# A nanobody against a dinitrogenase iron-molybdenum cofactor biosynthesis domain

Target, a bacterial dinitrogenase iron-molybdenum cofactor biosynthesis domain-containing protein, or one domain of it: MALTHWGFIYTAAGSAAGGEVNVVDTGRCRTVLVGVGRPEEGVEAARRLVEEGVQLIELCGGFGPVWAGRVIEAIGGAVPVGTVGYGPEAVDQVHAIFS

Starting nanobody: QVQLVESGGGLVQAGGSLTLSCVASGRTLDTSAYGWFRQAPGKEREFVAAILWRAGKTNYADSVKGRFTISRDDAKNTVYLQMNSLKPEETAVYYCAAREFSLKPPSRDDYDYWGQGTQVTVSS

The site combined a strand surface, bearing the target's Val21, Val23, Val32 and Val34 alongside His5, Asp25 and Arg30, with a helix running from Glu44 to Glu52. The nanobody's CDR1 lay over the strands, CDR2 met Arg30 and the end of the helix, and CDR3 reached across both strands and helix.

All structures and binding outcomes described here were computed, and none was measured. Residues are numbered sequentially along each chain, without an antibody numbering scheme. Each mutant was built on the incumbent, the best design up to that point, and compared with it.

## CDR2 and CDR1 near the target's Glu52 and Val23

R54L, in CDR2, was predicted to come out far behind the incumbent. The binder's Arg54 had packed against the target's His5 and Arg30 and formed a salt bridge with Glu52, at the price of lying near the positive charge of Arg30. With leucine, no reliable complex could be modelled. The salt bridge was probably worth more than relief from that repulsion.

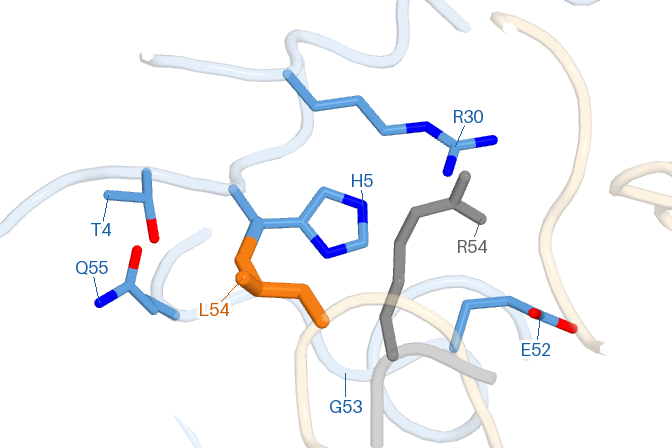
R54L near the target's His5, Arg30 and Glu52, with the old side chain gray, the new one orange and target residues blue. In every panel, a dashed line is a polar contact in that particular model; the discussion ignores those that don't recur across predictions.

According to the prediction, the neighbouring A55L mutant bound about as well as the incumbent. Alanine had only grazed the target's Glu51, Glu52 and Gly53, whereas leucine packed against Glu51 and Gly53. This polar end of the helix presumably offered little reward for a hydrophobic group, and alanine was retained.

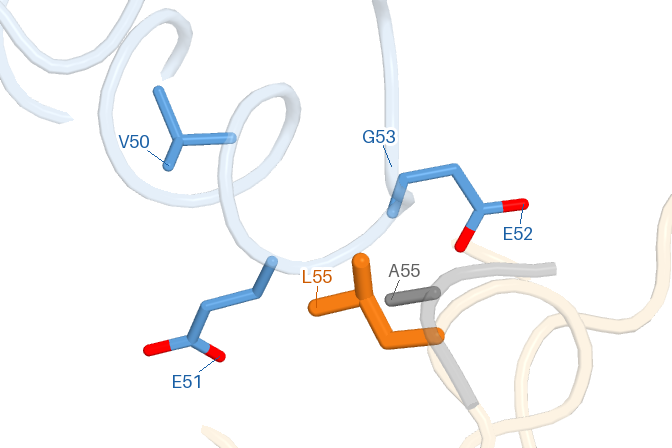
A55L beside the target's Val50, Glu51, Glu52 and Gly53.

The modelled interaction of R27I, in CDR1, lost much of the incumbent's strength. Arg27 had merely brushed the target's Val23, yet the isoleucine mutant had no dependable docking arrangement. So small a contact did not explain the loss, which may have involved the loop's shape or charge.

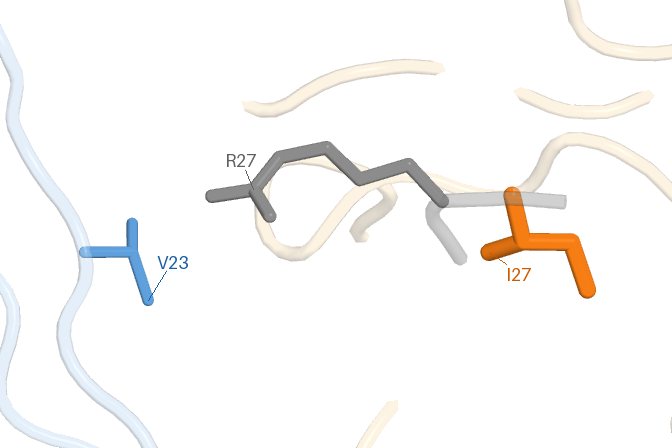
R27I next to the target's Val23.

When D30L was introduced into the same loop, predicted binding stayed about the same. The binder's Asp30 had lain at the fringe of the target's Val23 and Arg30. Leucine packed on Val23, but the binder's Phe101 lost its contact with the target's Val32. The two changes may have cancelled, and the replacement was not kept.

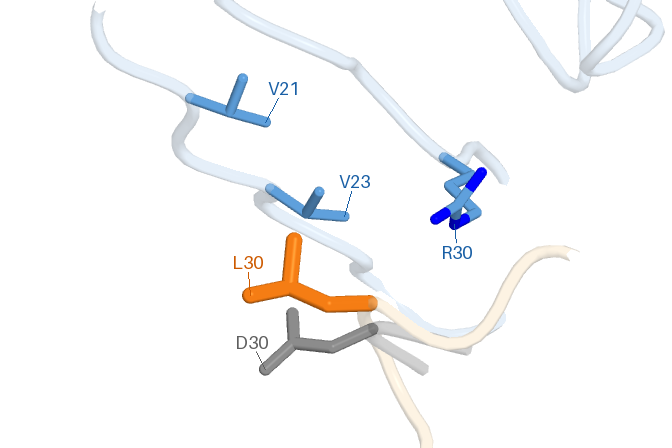
D30L with the target's Val21, Val23 and Arg30.

## The loops facing the target's Arg48 and Arg30

P105A, in CDR3, was predicted to preserve the incumbent's affinity. Proline and alanine both made only glancing contact with the target's Glu44 and Arg48. The proline ring thus appeared dispensable, although removing it brought no benefit and the starting design stood.

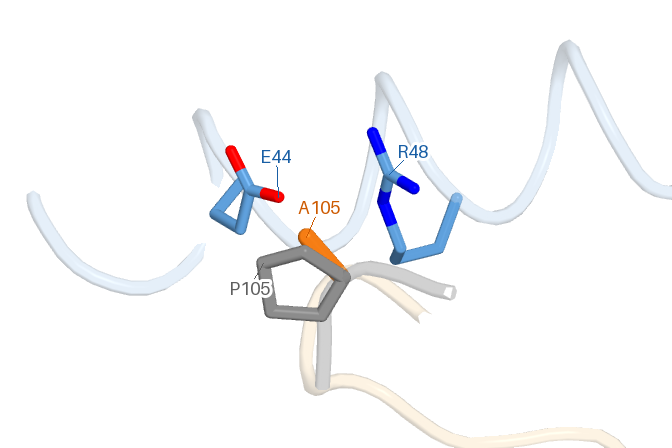
P105A opposite the target's Glu44 and Arg48.

L29F, in CDR1, came out ahead of the incumbent in the prediction. Leucine had packed on the target's Val23, while phenylalanine packed on Asp25, and both kept a backbone hydrogen bond to Arg30. The longer, flatter side chain plausibly covered a further part of the strand without disturbing the main chain. This mutant became the incumbent.

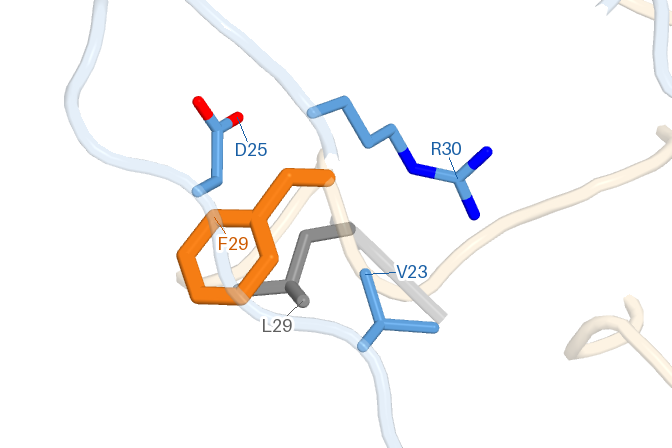
L29F among the target's Val23, Asp25 and Arg30.

According to the prediction, P105I bound far worse than this new incumbent. Pro105 had scarcely reached the target's Arg48, and with isoleucine no trustworthy binding mode emerged. Since alanine had been tolerated, the trouble more likely lay in isoleucine's bulk and branching next to the backbone than in the loss of proline.

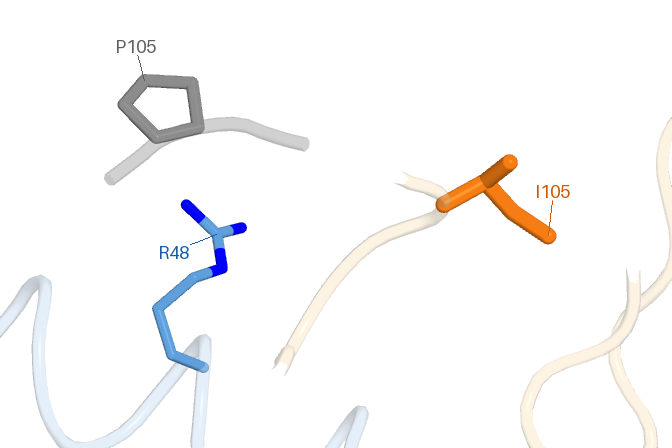
P105I, laid onto the earlier design's pose, near the target's Arg48.

The computed interaction of P105N kept the incumbent's strength. Asparagine skimmed the target's Glu44 as well as Arg48, without settling against either. The position seemed to accept a small or polar side chain while gaining nothing from it, and proline remained.

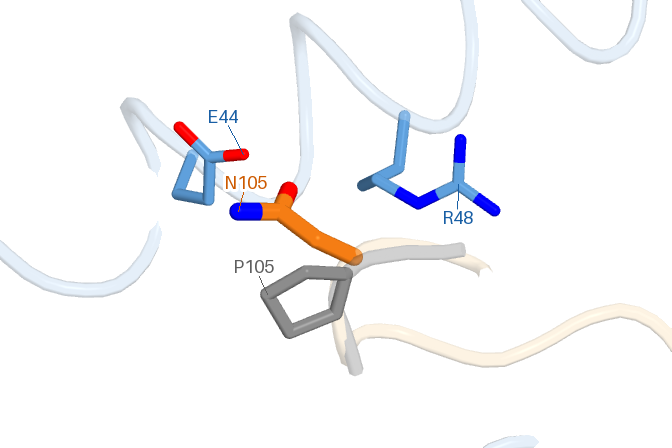
P105N facing the target's Glu44 and Arg48.

When R54L was introduced again, now alongside Phe29, predicted binding weakened sharply. Arginine had still been packing on the target's His5 and Arg30 and pairing with Glu52, and the leucine mutant once more could not be placed with confidence. The change in CDR1 evidently did not make up for the loss of this arginine.

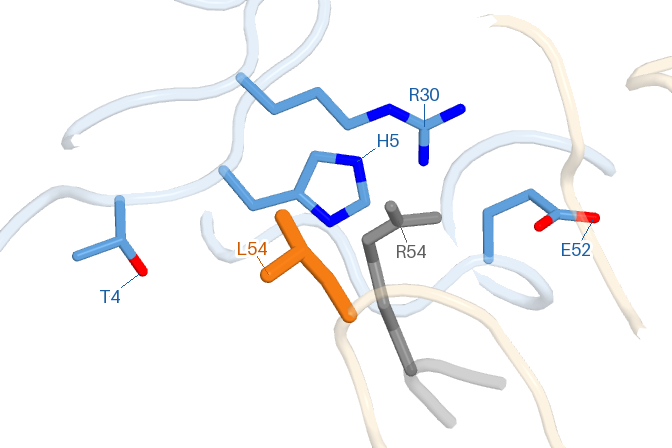
R54L with the target's Thr4, His5, Arg30 and Glu52.

F101W, in CDR3, was predicted to reduce affinity greatly relative to the incumbent. Phe101 had sat between strands and helix, against the target's Val21, Val32, Arg48, Leu49 and Glu52. Tryptophan yielded no credible complex. A pocket that fitted a phenyl ring closely may have had no room for the larger indole.

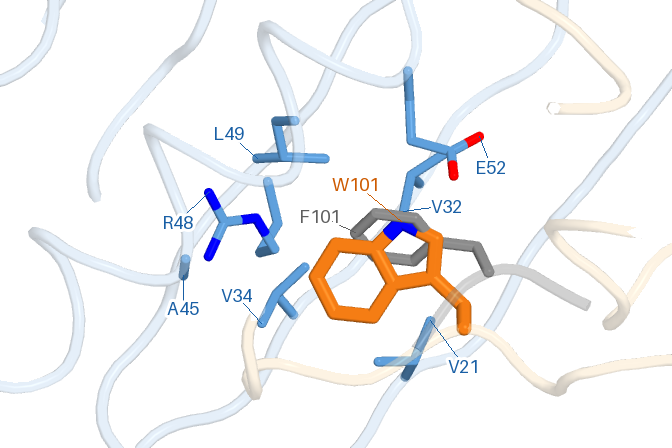
F101W amid the target's Val21, Val32, Val34, Ala45, Arg48, Leu49 and Glu52.

## The margins of CDR1 and CDR2

D30W was expected to fall behind the incumbent. Where aspartate had only skirted the target's Val23 and Arg30, tryptophan packed along Val21, Asn22 and Val23. The wider contact did not account for the decline, though accommodating so large a ring may have strained the loop or shifted its neighbours.

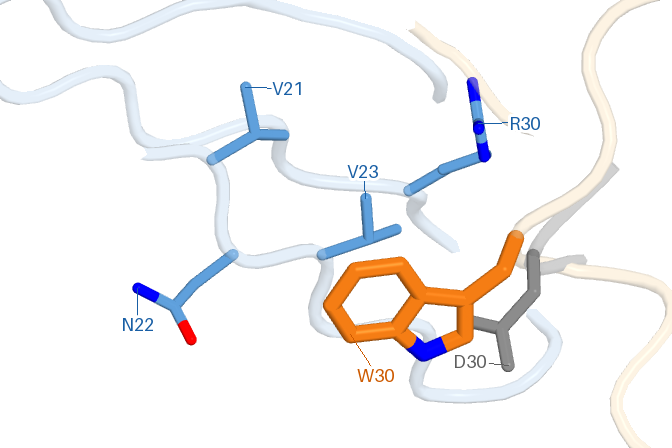
D30W along the target's Val21, Asn22, Val23 and Arg30.

According to the prediction, the A55W mutant bound much more poorly than the incumbent. Alanine had made little contact with the target's Glu51, Glu52 and Gly53, and tryptophan left the docking uncertain. Given that leucine had been neutral, the space at the end of the helix probably admitted a medium side chain but not a very large one.

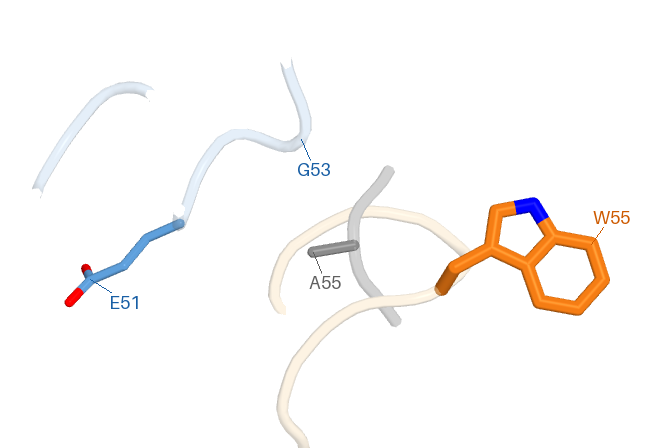
A55W, laid onto the earlier design's pose, beside the target's Glu51 and Gly53.

The modelled interaction of D30L, tried this time with Phe29 present, gained strength over the incumbent. Leucine lay as lightly on the target's Val23 and Arg30 as aspartate had, so the contacts gave no explanation. The difference from the earlier neutral result suggested that its effect depended on the adjacent residue. Leu30 was carried forward with Phe29.

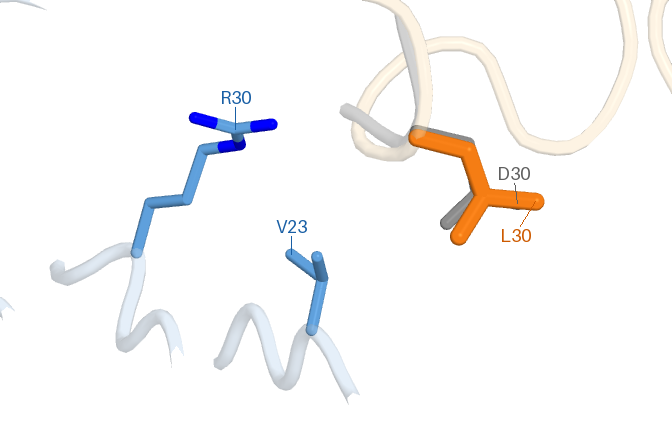
D30L near the target's Val23 and Arg30.

When L52I was introduced into CDR2, predicted binding improved. The binder's Leu52 had grazed the target's Glu51, and isoleucine grazed Glu52 as well. Elsewhere, the binder's Thr31 gained a backbone hydrogen bond to the target's Arg30, while its Lys104 lost one to Arg48. The benefit may therefore have come from a small reseating of the loops. Ile52 joined the incumbent.

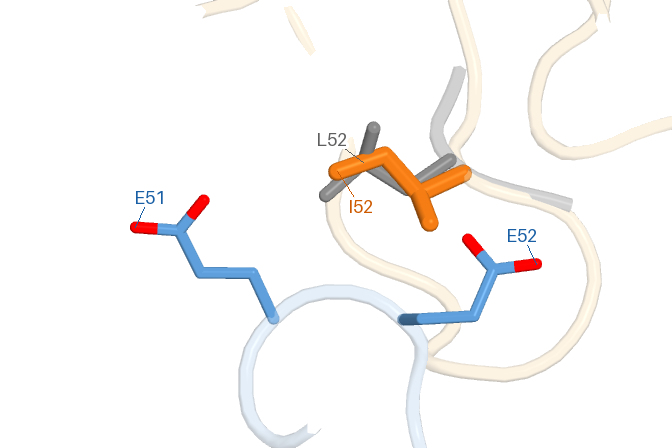
L52I beside the target's Glu51 and Glu52.

## CDR3 between the strands and the helix

L103I was predicted to leave the incumbent's affinity essentially unchanged. Leucine had packed on the target's Gly19, Val21, Val34, Ala45 and Arg48. Isoleucine kept Gly19, Val34 and Ala45, gave up Val21 and Arg48, and reached Gly18. This largely nonpolar patch seemed to suit either isomer, and leucine stayed.

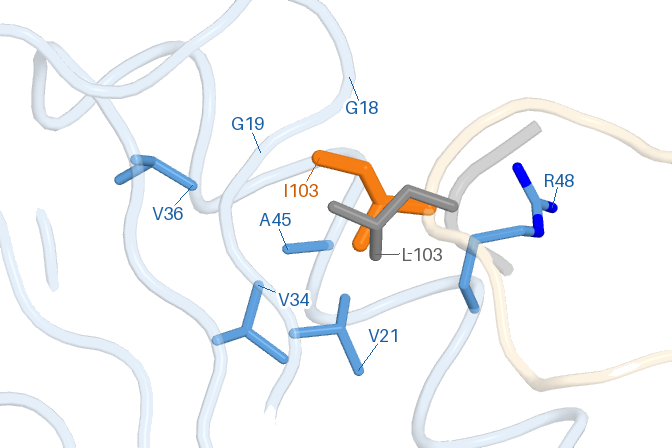
L103I with the target's Gly18, Gly19, Val21, Val34, Val36, Ala45 and Arg48.

The double mutant L103I/P106G was predicted to come out ahead of the incumbent. Ile103 again exchanged the target's Val21 for Gly18, but now kept Arg48. Neither proline nor glycine at position 106 held a steady contact. The binder's Ser102 gained a backbone hydrogen bond to Arg48 and its Lys104 packed on Gly18, although its Arg99 came near the like charge of Arg48.

Glycine may have freed the loop to settle more closely. L103I alone had been neutral, but P106G was never tried alone, so it was unclear whether the gain required both. The pair was carried forward.

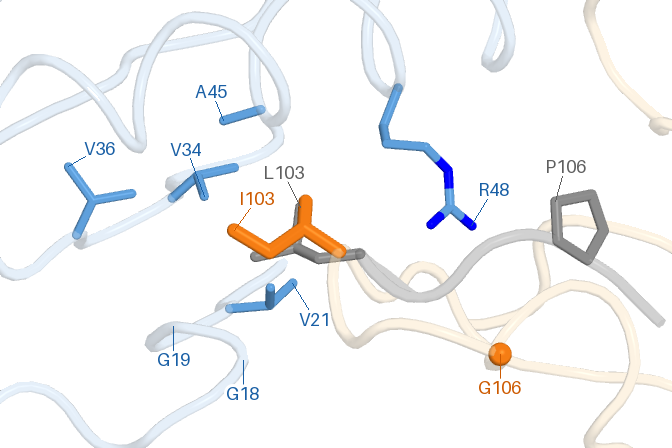
L103I/P106G with the target's Gly18, Gly19, Val21, Val34, Val36, Ala45 and Arg48.

According to the prediction, F101D bound far worse than the incumbent. Phenylalanine had still filled the space bounded by the target's Val21, Val32, Arg48, Leu49 and Glu52, and aspartate gave no convincing bound structure. It would have vacated much of the pocket and placed a charge among nonpolar groups and near Glu52. Together with F101W, this suggested that both size and hydrophobicity mattered.

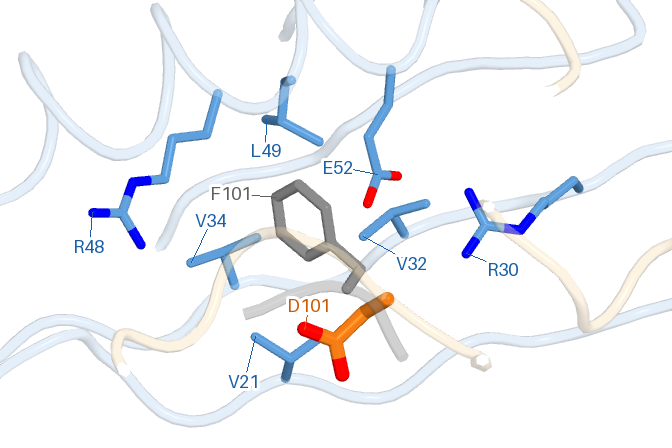
F101D among the target's Val21, Arg30, Val32, Val34, Arg48, Leu49 and Glu52.

## Polar contacts at the target's Glu52

The computed interaction of R54Q lost strength against the incumbent. Glutamine retained the packing on the target's His5 and Arg30 and removed the charge repulsion, but it forfeited the salt bridge to Glu52. New packing of the binder's Ile52 on that glutamate did not compensate. As with leucine, the missing ion pair was the likely cause, and Arg54 was retained.

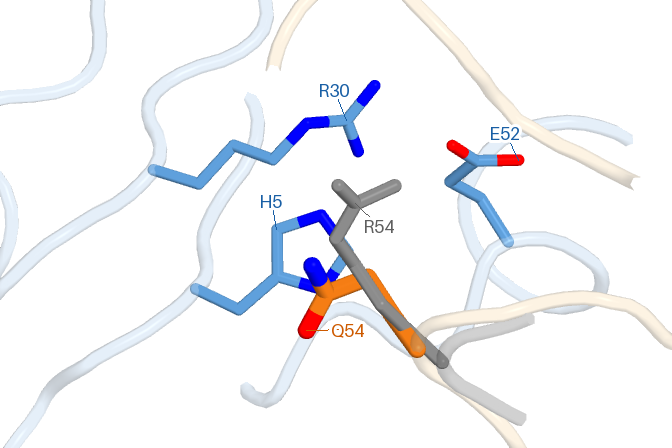
R54Q near the target's His5, Arg30 and Glu52.

When S32D was introduced into CDR1, predicted binding weakened severely. The binder's Ser32 had hydrogen-bonded to the target's Glu52, whereas aspartate pressed a second negative charge against it. The binder's Ile52 gained packing on Glu52 and its Ala55 a backbone-to-backbone hydrogen bond, but these were apparently outweighed by the repulsion and the lost serine bond. Serine remained.

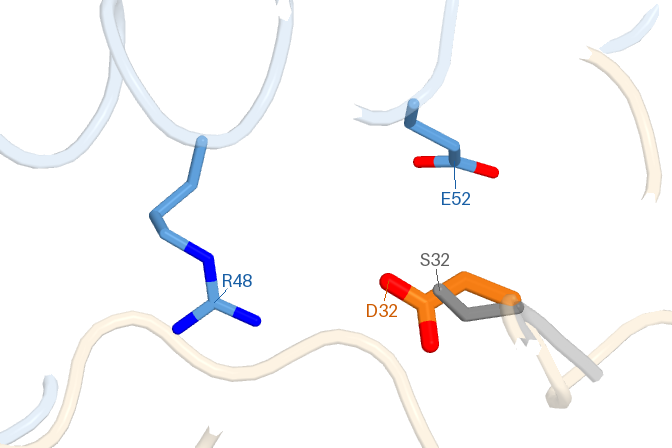
S32D beside the target's Arg48 and Glu52.

## The assembled interface

The best design overall carried L29F/D30L/L52I/L103I/P106G. It was predicted to bind far better than the starting nanobody, with a confidently modelled interface.

Final nanobody: QVQLVESGGGLVQAGGSLTLSCVASGRTFLTSAYGWFRQAPGKEREFVAAIIWRAGKTNYADSVKGRFTISRDDAKNTVYLQMNSLKPEETAVYYCAAREFSIKPGSRDDYDYWGQGTQVTVSS

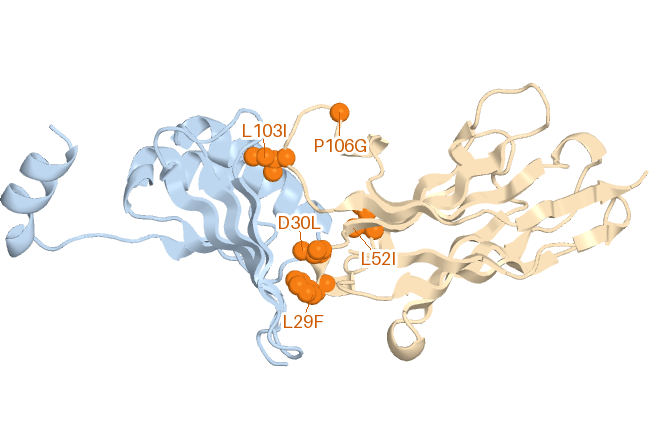
The whole final complex, with the target pale blue, the binder pale orange and the side chains that differ from the start as orange spheres.

The predictions favored a hydrophobic core supplied by CDR3. The binder's position 101 called for phenylalanine between the target's strand valines and helix, and position 103 for leucine or isoleucine over Val34 and Ala45. Beside them, the target's Glu52 was best served by a salt bridge from the binder's Arg54 and a hydrogen bond from its Ser32.

In CDR1, the favored Phe29 covered the target's Val23 and Asp25 in the final model, while the backbones of Phe29 and Thr31 bonded to Arg30. On the helix, the binder's Ser102 and Ser107 hydrogen-bonded to Arg48 and its Arg108 paired with Glu44 and Glu51, though these three positions were never varied. Leu30, Ile52 and Gly106, the last together with Ile103, were favored despite little or no direct contact.

The predictions argued against an acidic residue at the binder's position 32 or 101, an uncharged one at 54, tryptophan at 30, 55 or 101, and isoleucine at 27 or 105. At the margins of this site, they favored modest side chains over extra bulk, even where the larger residue touched more of the target.